# A nanobody on the helices of HPr

The starting design is a nanobody that sets its CDR2 and CDR3 loops against a largely nonpolar, helical face of the phosphocarrier protein HPr from a Deltaproteobacteria bacterium.

Target: MIVEETFEIVNEKGMHARAAGKVVALAKQFESEIYLIKDGNAVDAKSILEMMTLAAAKGSKVTVRAEGRDAQTAVAAIGAVIEDKFGEEA

Starting nanobody: QVQLVETGGGLVQAGGSLRLSCAASGSISSIIVVGWFRQAPGKEREFVATIFVDLGVAYYADSVKGRFTISRDNGKNMVYLQMHSLKPEDTAIYYCAAADSPEFLTEEDYDYWGQGTQVTVSS

The two are predicted to dock like this:
Amino acid sequence: MIVEETFEIVNEKGMHARAAGKVVALAKQFESEIYLIKDGNAVDAKSILEMMTLAAAKGSKVTVRAEGRDAQTAVAAIGAVIEDKFGEEA
Amino acid sequence: QVQLVETGGGLVQAGGSLRLSCAASGSISSIIVVGWFRQAPGKEREFVATIFVDLGVAYYADSVKGRFTISRDNGKNMVYLQMHSLKPEDTAIYYCAAADSPEFLTEEDYDYWGQGTQVTVSS
């Protein structure tokens, strides 16, 4: 089971340390392997070190890809965090 | 064992607002998600919204995005569904549900259920 969907980064600060930490914490709830892909570069969504290298600014397109039995739910949950600006006001 | 009790249902005019509450008790430390489902007369129960209780991350059905907000309190034993811009088609019995796993999209994903609270939206 492979599921992927592309989202736009909409918060002012983009995927900085606090945002990446929230994604990592959520991703670790799922059994699926989960990657964030930007400009052909894939990072493990369960690794804070890799996530910090993604450099996804506001306006960037990021693809969330999950492989596993809970892949559909994982992509849906991580996409919701991105669309909610990682819980930031702006 | 987990018990869930919904409150806050009632009658409201279209365009109005209601806030539903779900009180959880029992062995709640293992709960990962709490969500809301609704069942209109003659229809199947449908997903409305869910929240990852420790993380505060929320997911919404498309039909309620922008109108409903799910949240939880600091103790994580109370989950709220704030409903705005209510429409007659939102009329349903609303059920609180909880699960020990991160799956949340279908009613089969949830282990514990409340008895429901009626929401009626008049035109």
């Amino acid at each position: 089971m492979i599921v992927e969907e592309t989202f736009e980064i909409v918060n002012e600060k983009g995927m900085h340390a606090r945002a990446a930490g929230k994604v990592v914490a959520l991703a670790k709830q799922f059994e699926s392997e989960i990657y964030l892909i930007k400009d052909g570069n894939a990072v493990d969504a369960k690794s804070i070190l890799e996530m910090m290298t993604l450099a996804a600014a506001k306006g960037s397109k990021v693809t969330v890809r999950a492989e596993g039995r809970d892949a559909q739910t994982a992509v849906a949950a991580i996409g919701a965090v991105i669309e909610d600006k990682f819980g930031e006001e702006a | 064992q987990v018990q869930l009790v919904e409150t806050g249902g009632g009658l409201v005019q279209a365009g109005g607002s209601l806030r539903l509450s779900c009180a959880a008790s029992g062995s709640i430390s293992s709960i990962i998600v709490v969500g809301w489902f609704r069942q209109a007369p003659g229809k199947e129960r449908e997903f409305v919204a869910t929240i990852f209780v420790d993380l505060g991350v929320a997911y919404y059905a498309d039909s309620v995005k922008g109108r409903f907000t799910i949240s939880r309190d600091n103790g994580k034993n109370m989950v709220y569904l704030q409903m705005h811009s209510l429409k007659p088609e939102d009329t349903a019995i609303y059920y609180c549900a909880a699960a020990d796993s991160p799956e949340f999209l279908t009613e089969e994903d949830y282990d514990y259920w409340g008895q429901g609270t009626q929401v009626t939206v008049s035109s």

Numbering runs sequentially along each chain, without an antibody scheme. From CDR2, F52 rests on the target's L26, F30 and A77, L55 on its A25 and L26, V57 on its V81, and Y59 on its A76. From CDR3, P102 meets the target's Q29 and F30, F104 covers its T73 and A77, and E103 lies against its like-charged D70.

Every structure and effect here is a prediction, plausible but untested by experiment. Each trial changes the nanobody and is compared with the parent, the best design up to that point.

## Around the rim

The binder's L105 grazes the target's Q72 and T73. Does predicted binding rise after L105I? No, it falls, and the change is dropped. The variant has no reliable pose, and such light contacts explain little. Isoleucine branches closer to the backbone, which may disturb CDR3.

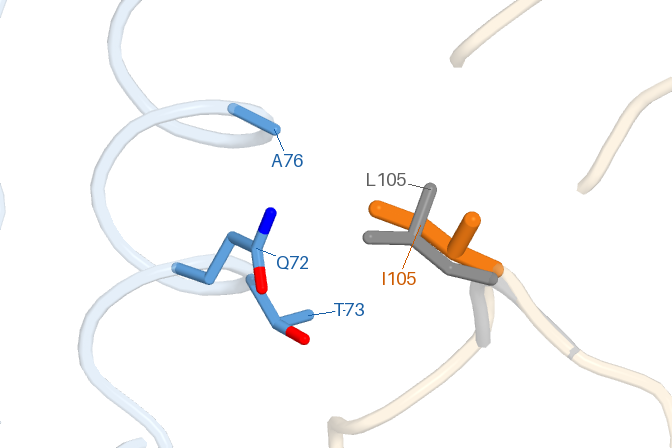
L105I beside the target's Q72, T73 and A76, with the old side chain gray, the new one orange and target residues blue. The close-ups each come from a single predicted structure, whose polar contacts are dashed; the text goes by what most predictions agree on, which may be fewer bonds.

In CDR1, I32 just reaches the target's Q29, while A58 in CDR2 brushes its A80. Do I32L and A58I together hurt or help? They help predicted binding, and both enter the parent. L32 now packs against Q29, while I58 still only brushes A80. The binder's V57 gains the target's L26, F52 loses F30, and E103 is no longer charge to charge with D70. Closer packing and less repulsion may contribute, but neither change can be credited alone.

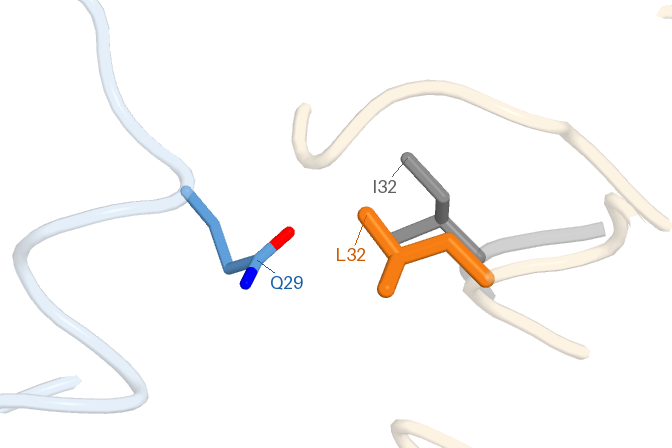
I32L next to the target's Q29.

What does P102A, replacing the proline against the target's Q29 and F30, do to the interaction? Nothing notable in the prediction, so the parent keeps proline. Alanine touches the same two residues, suggesting that a small nonpolar side chain suffices.

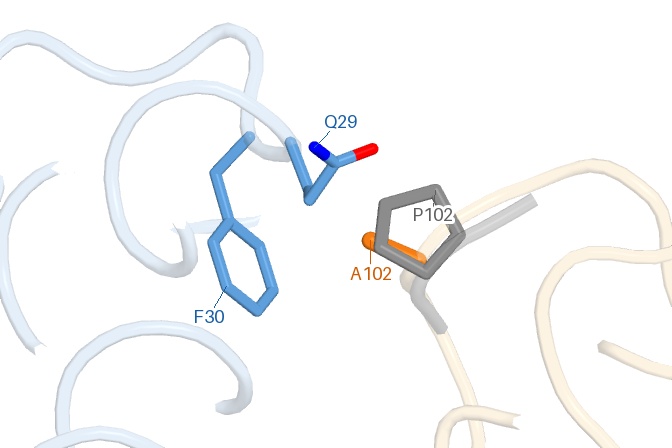
P102A with the target's Q29 and F30.

The binder's D100, in CDR3, has no lasting contact with HPr. Does D100E raise predicted binding? No, it stays about level, and aspartate remains. Glutamate carries the same charge and likewise finds no steady partner on the target.

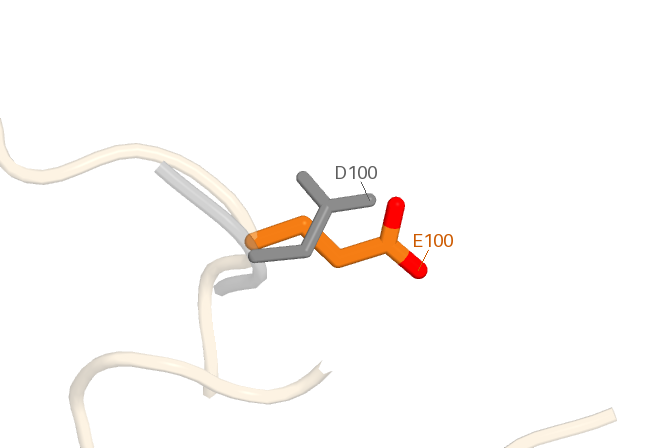
D100E, with no target residue near enough to draw.

## The aromatic side chains and their neighbours

The binder's Y59 lies on the target's A76, and F104 on its T73 and A77. Are Y59F and F104L a help or a hindrance? Together they hurt predicted binding badly and are discarded. No dependable pose emerges. Losing the hydroxyl at 59, the ring at 104, or both could be responsible.

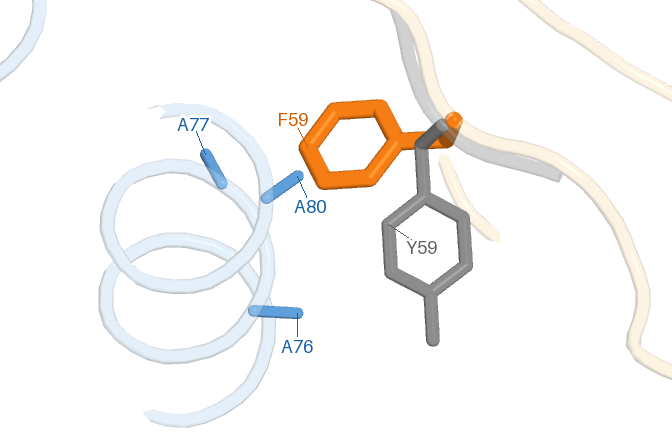
Y59F near the target's A76, A77 and A80.

What happens to the interaction with F104Y and L105F, which enlarge the binder's ring over the target's T73 and A77 and the leucine skimming T73? It is predicted to loosen greatly, and the parent stands. The binder's placement becomes uncertain. Added bulk may crowd the helix, though the two effects cannot be separated.

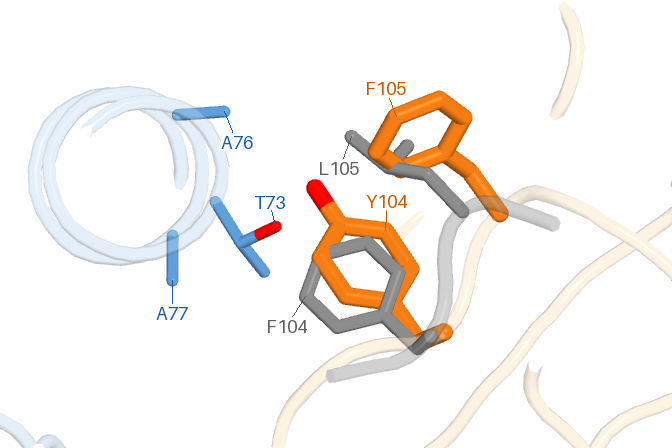
F104Y and L105F beside the target's T73, A76 and A77.

Does predicted binding climb when F104P alone replaces that ring on the target's T73 and A77? No, it drops steeply, so phenylalanine stays. There is no trustworthy pose to inspect. Small target side chains leave room for a broad ring, which proline probably cannot replace, and proline also constrains the backbone.

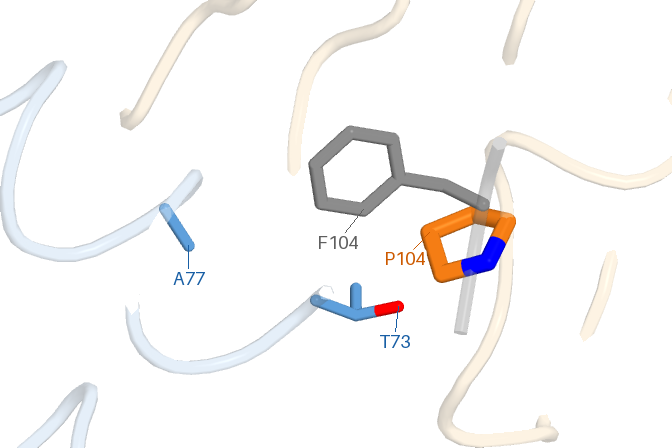
F104P laid onto the parent's pose, with the target's T73 and A77.

The binder's L32 packs against the target's Q29, and F52 against its L26. Do L32S and F52L help or hurt? They do severe harm to predicted binding, and neither is kept. The complex has no convincing arrangement. Both changes remove nonpolar surface, so either might leave a gap.

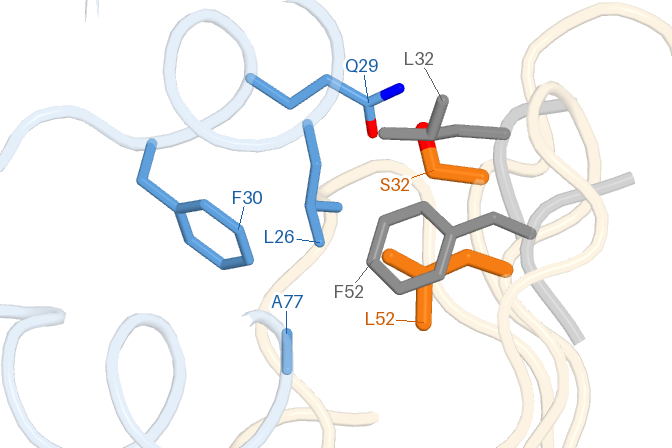
F52L and L32S with the target's L26, Q29, F30 and A77.

What does Y59M do to the interaction, exchanging the binder's ring on the target's A76 for a flexible chain? It loosens the modelled interaction sharply and is set aside. With no reliable pose, we can only infer that methionine is a poor substitute for tyrosine's flat face or its hydroxyl.

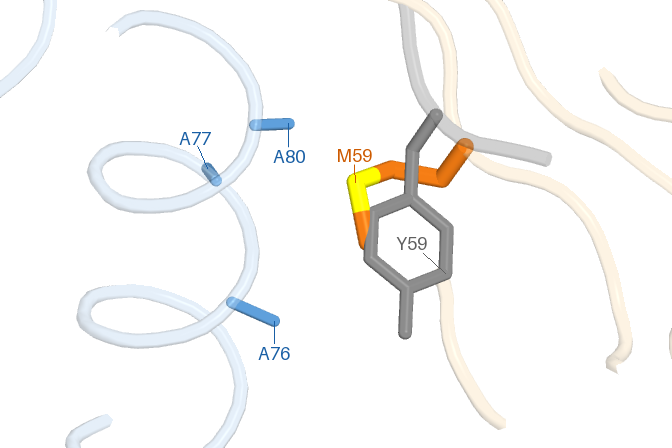
Y59M by the target's A76, A77 and A80.

Return to the binder's F52, resting on the target's L26. Is binding expected to rise with F52Q? No, it falls a long way, and F52 is retained. The variant finds no settled position. A polar amide is probably ill suited to covering leucine, which offers it no side-chain hydrogen bond.

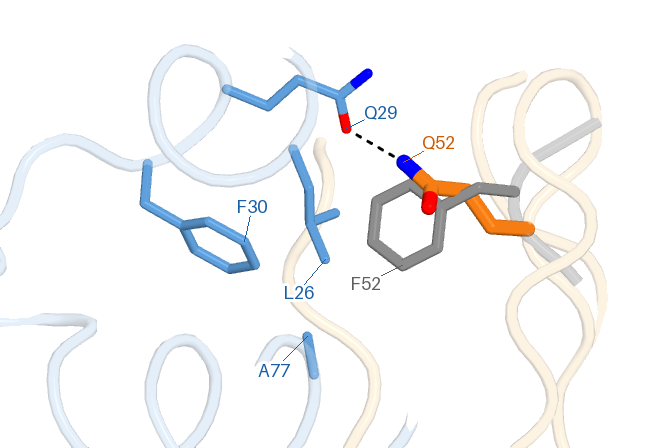
F52Q among the target's L26, Q29, F30 and A77.

## The loops along the helical face

The binder's L55 sits on the target's A25 and L26. Does L55Y hurt or help? It hurts predicted binding heavily, so leucine stays. No credible pose results. Tyrosine may be too long and rigid for this spot on the helix.

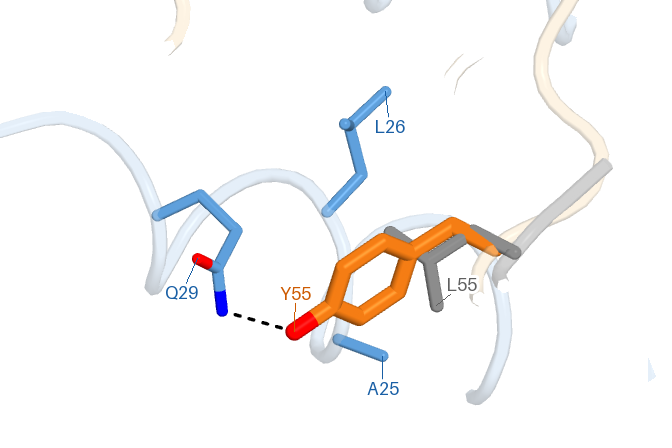
L55Y beside the target's A25, L26 and Q29.

What does F52Y, adding just a hydroxyl to the binder's ring on the target's L26, do to the interaction? The prediction is a much looser one, and the change is rejected. The pose is again uncertain. Taken with glutamine, this suggests that keeping a ring is not enough: the site seems to have little room or tolerance for a polar group.

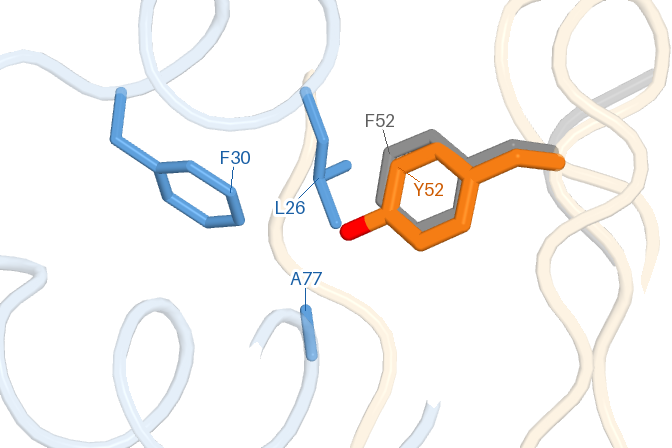
F52Y with the target's L26, F30 and A77.

The binder's I58 makes only glancing contact with the target's A80. Does predicted binding rise after I58M? Yes, it rises, and M58 joins the parent. Methionine lightly touches both A80 and D84, and the binder's F52 regains the target's F30. A longer, flexible side chain may let CDR2 settle more snugly, although its own contacts remain faint.

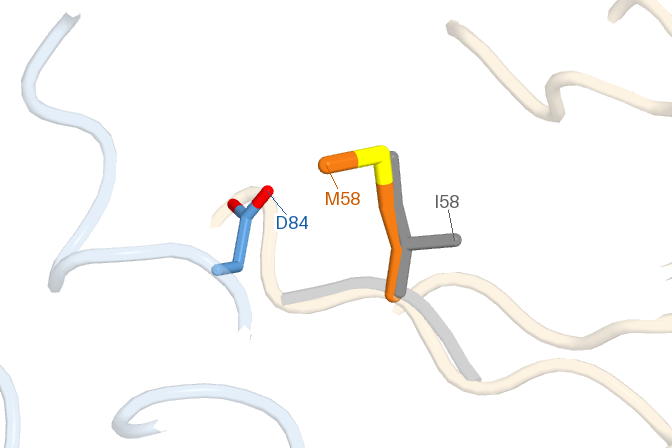
I58M near the target's D84.

Now the binder's F52 touches the target's L26 and F30, and P102 its Q29 and F30. Do F52H and P102R help or hurt? The pair is predicted to hurt greatly and is not carried forward. No firm pose is found. Histidine brings polarity where other polar replacements fare poorly, but the bulky, charged arginine could be responsible too.

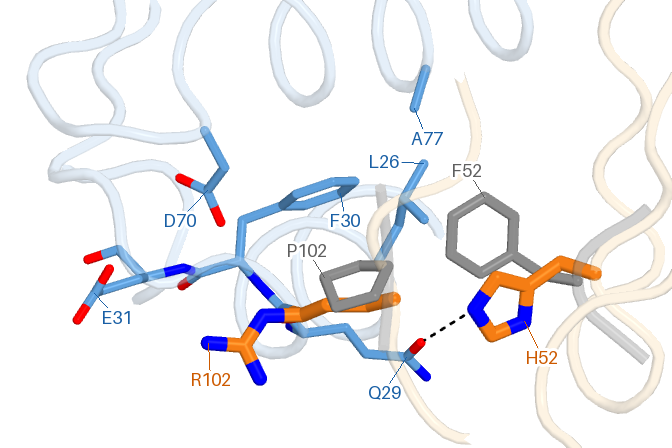
P102R and F52H with target residues including L26, Q29, F30 and D70.

The binder's V57 bridges the target's L26 and V81. What becomes of the interaction with V57S? It loosens drastically in the prediction, and valine is kept. The variant cannot be placed with confidence. Serine, smaller and polar, probably leaves these two hydrophobic side chains poorly covered.

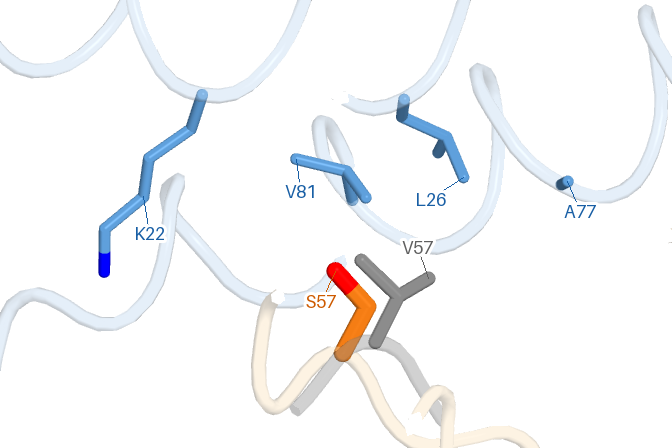
V57S among the target's K22, L26, A77 and V81.

The binder's D109, in CDR3, makes no steady contact with HPr. Does D109E lift predicted binding? Yes, it does, and the parent takes the change. E109 has no steady target contact either, so contacts do not explain the gain. An effect on the loop's shape is only a guess.

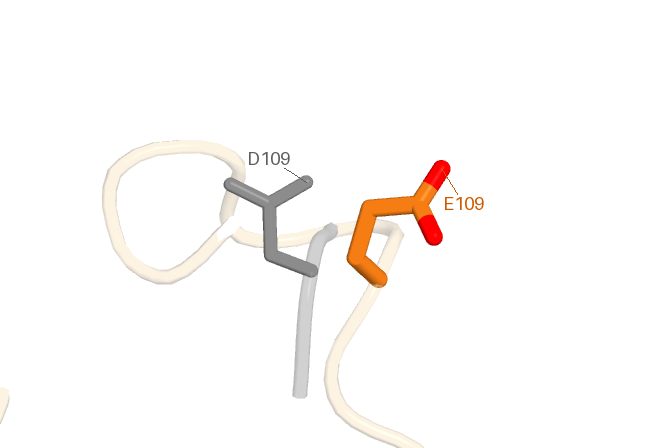
D109E, with no target residue close enough to show.

## The assembled interface

The best design overall carries I32L, A58M (by way of isoleucine) and D109E, and its predicted binding is far better than the starting design's.

Final nanobody: QVQLVETGGGLVQAGGSLRLSCAASGSISSILVVGWFRQAPGKEREFVATIFVDLGVMYYADSVKGRFTISRDNGKNMVYLQMHSLKPEDTAIYYCAAADSPEFLTEEEYDYWGQGTQVTVSS

Its pose is confidently modelled and keeps the original packing residues. The binder's E103 still lies against the target's D70 and also forms a hydrogen bond to its T73.

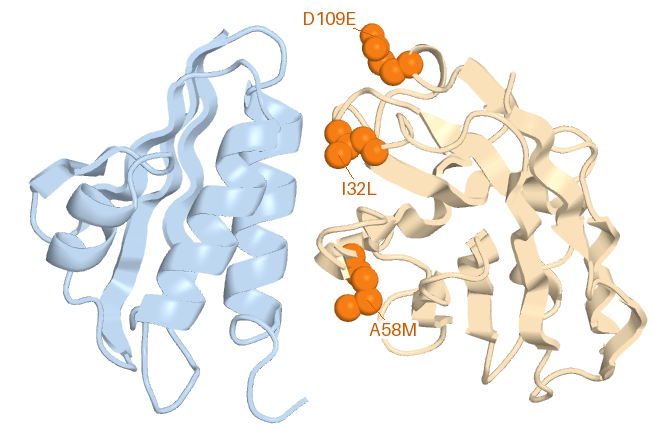
The final complex, with HPr pale blue, the nanobody pale orange and side chains that differ from the start as orange spheres.

## What HPr wants from a binder

The predictions favor closely fitted, mostly nonpolar side chains over the helices. In CDR2, that means phenylalanine at 52 on the target's L26 and F30, leucine at 55 on A25 and L26, valine at 57 between L26 and V81, and tyrosine at 59 on A76. In CDR3, they favor phenylalanine at 104 over the target's T73 and A77, with either proline or alanine at 102 against Q29 and F30.

The predicted gains come at the margins of the binder's interface: methionine at 58, glutamate at 109 for reasons unknown, and possibly leucine at 32, which is only ever introduced alongside another change. The predictions argue against polar groups at 52 and 57, tyrosine at 55, methionine at 59, proline at 104 and isoleucine at 105. On this face of HPr, even one added hydroxyl can be predicted to cost a great deal.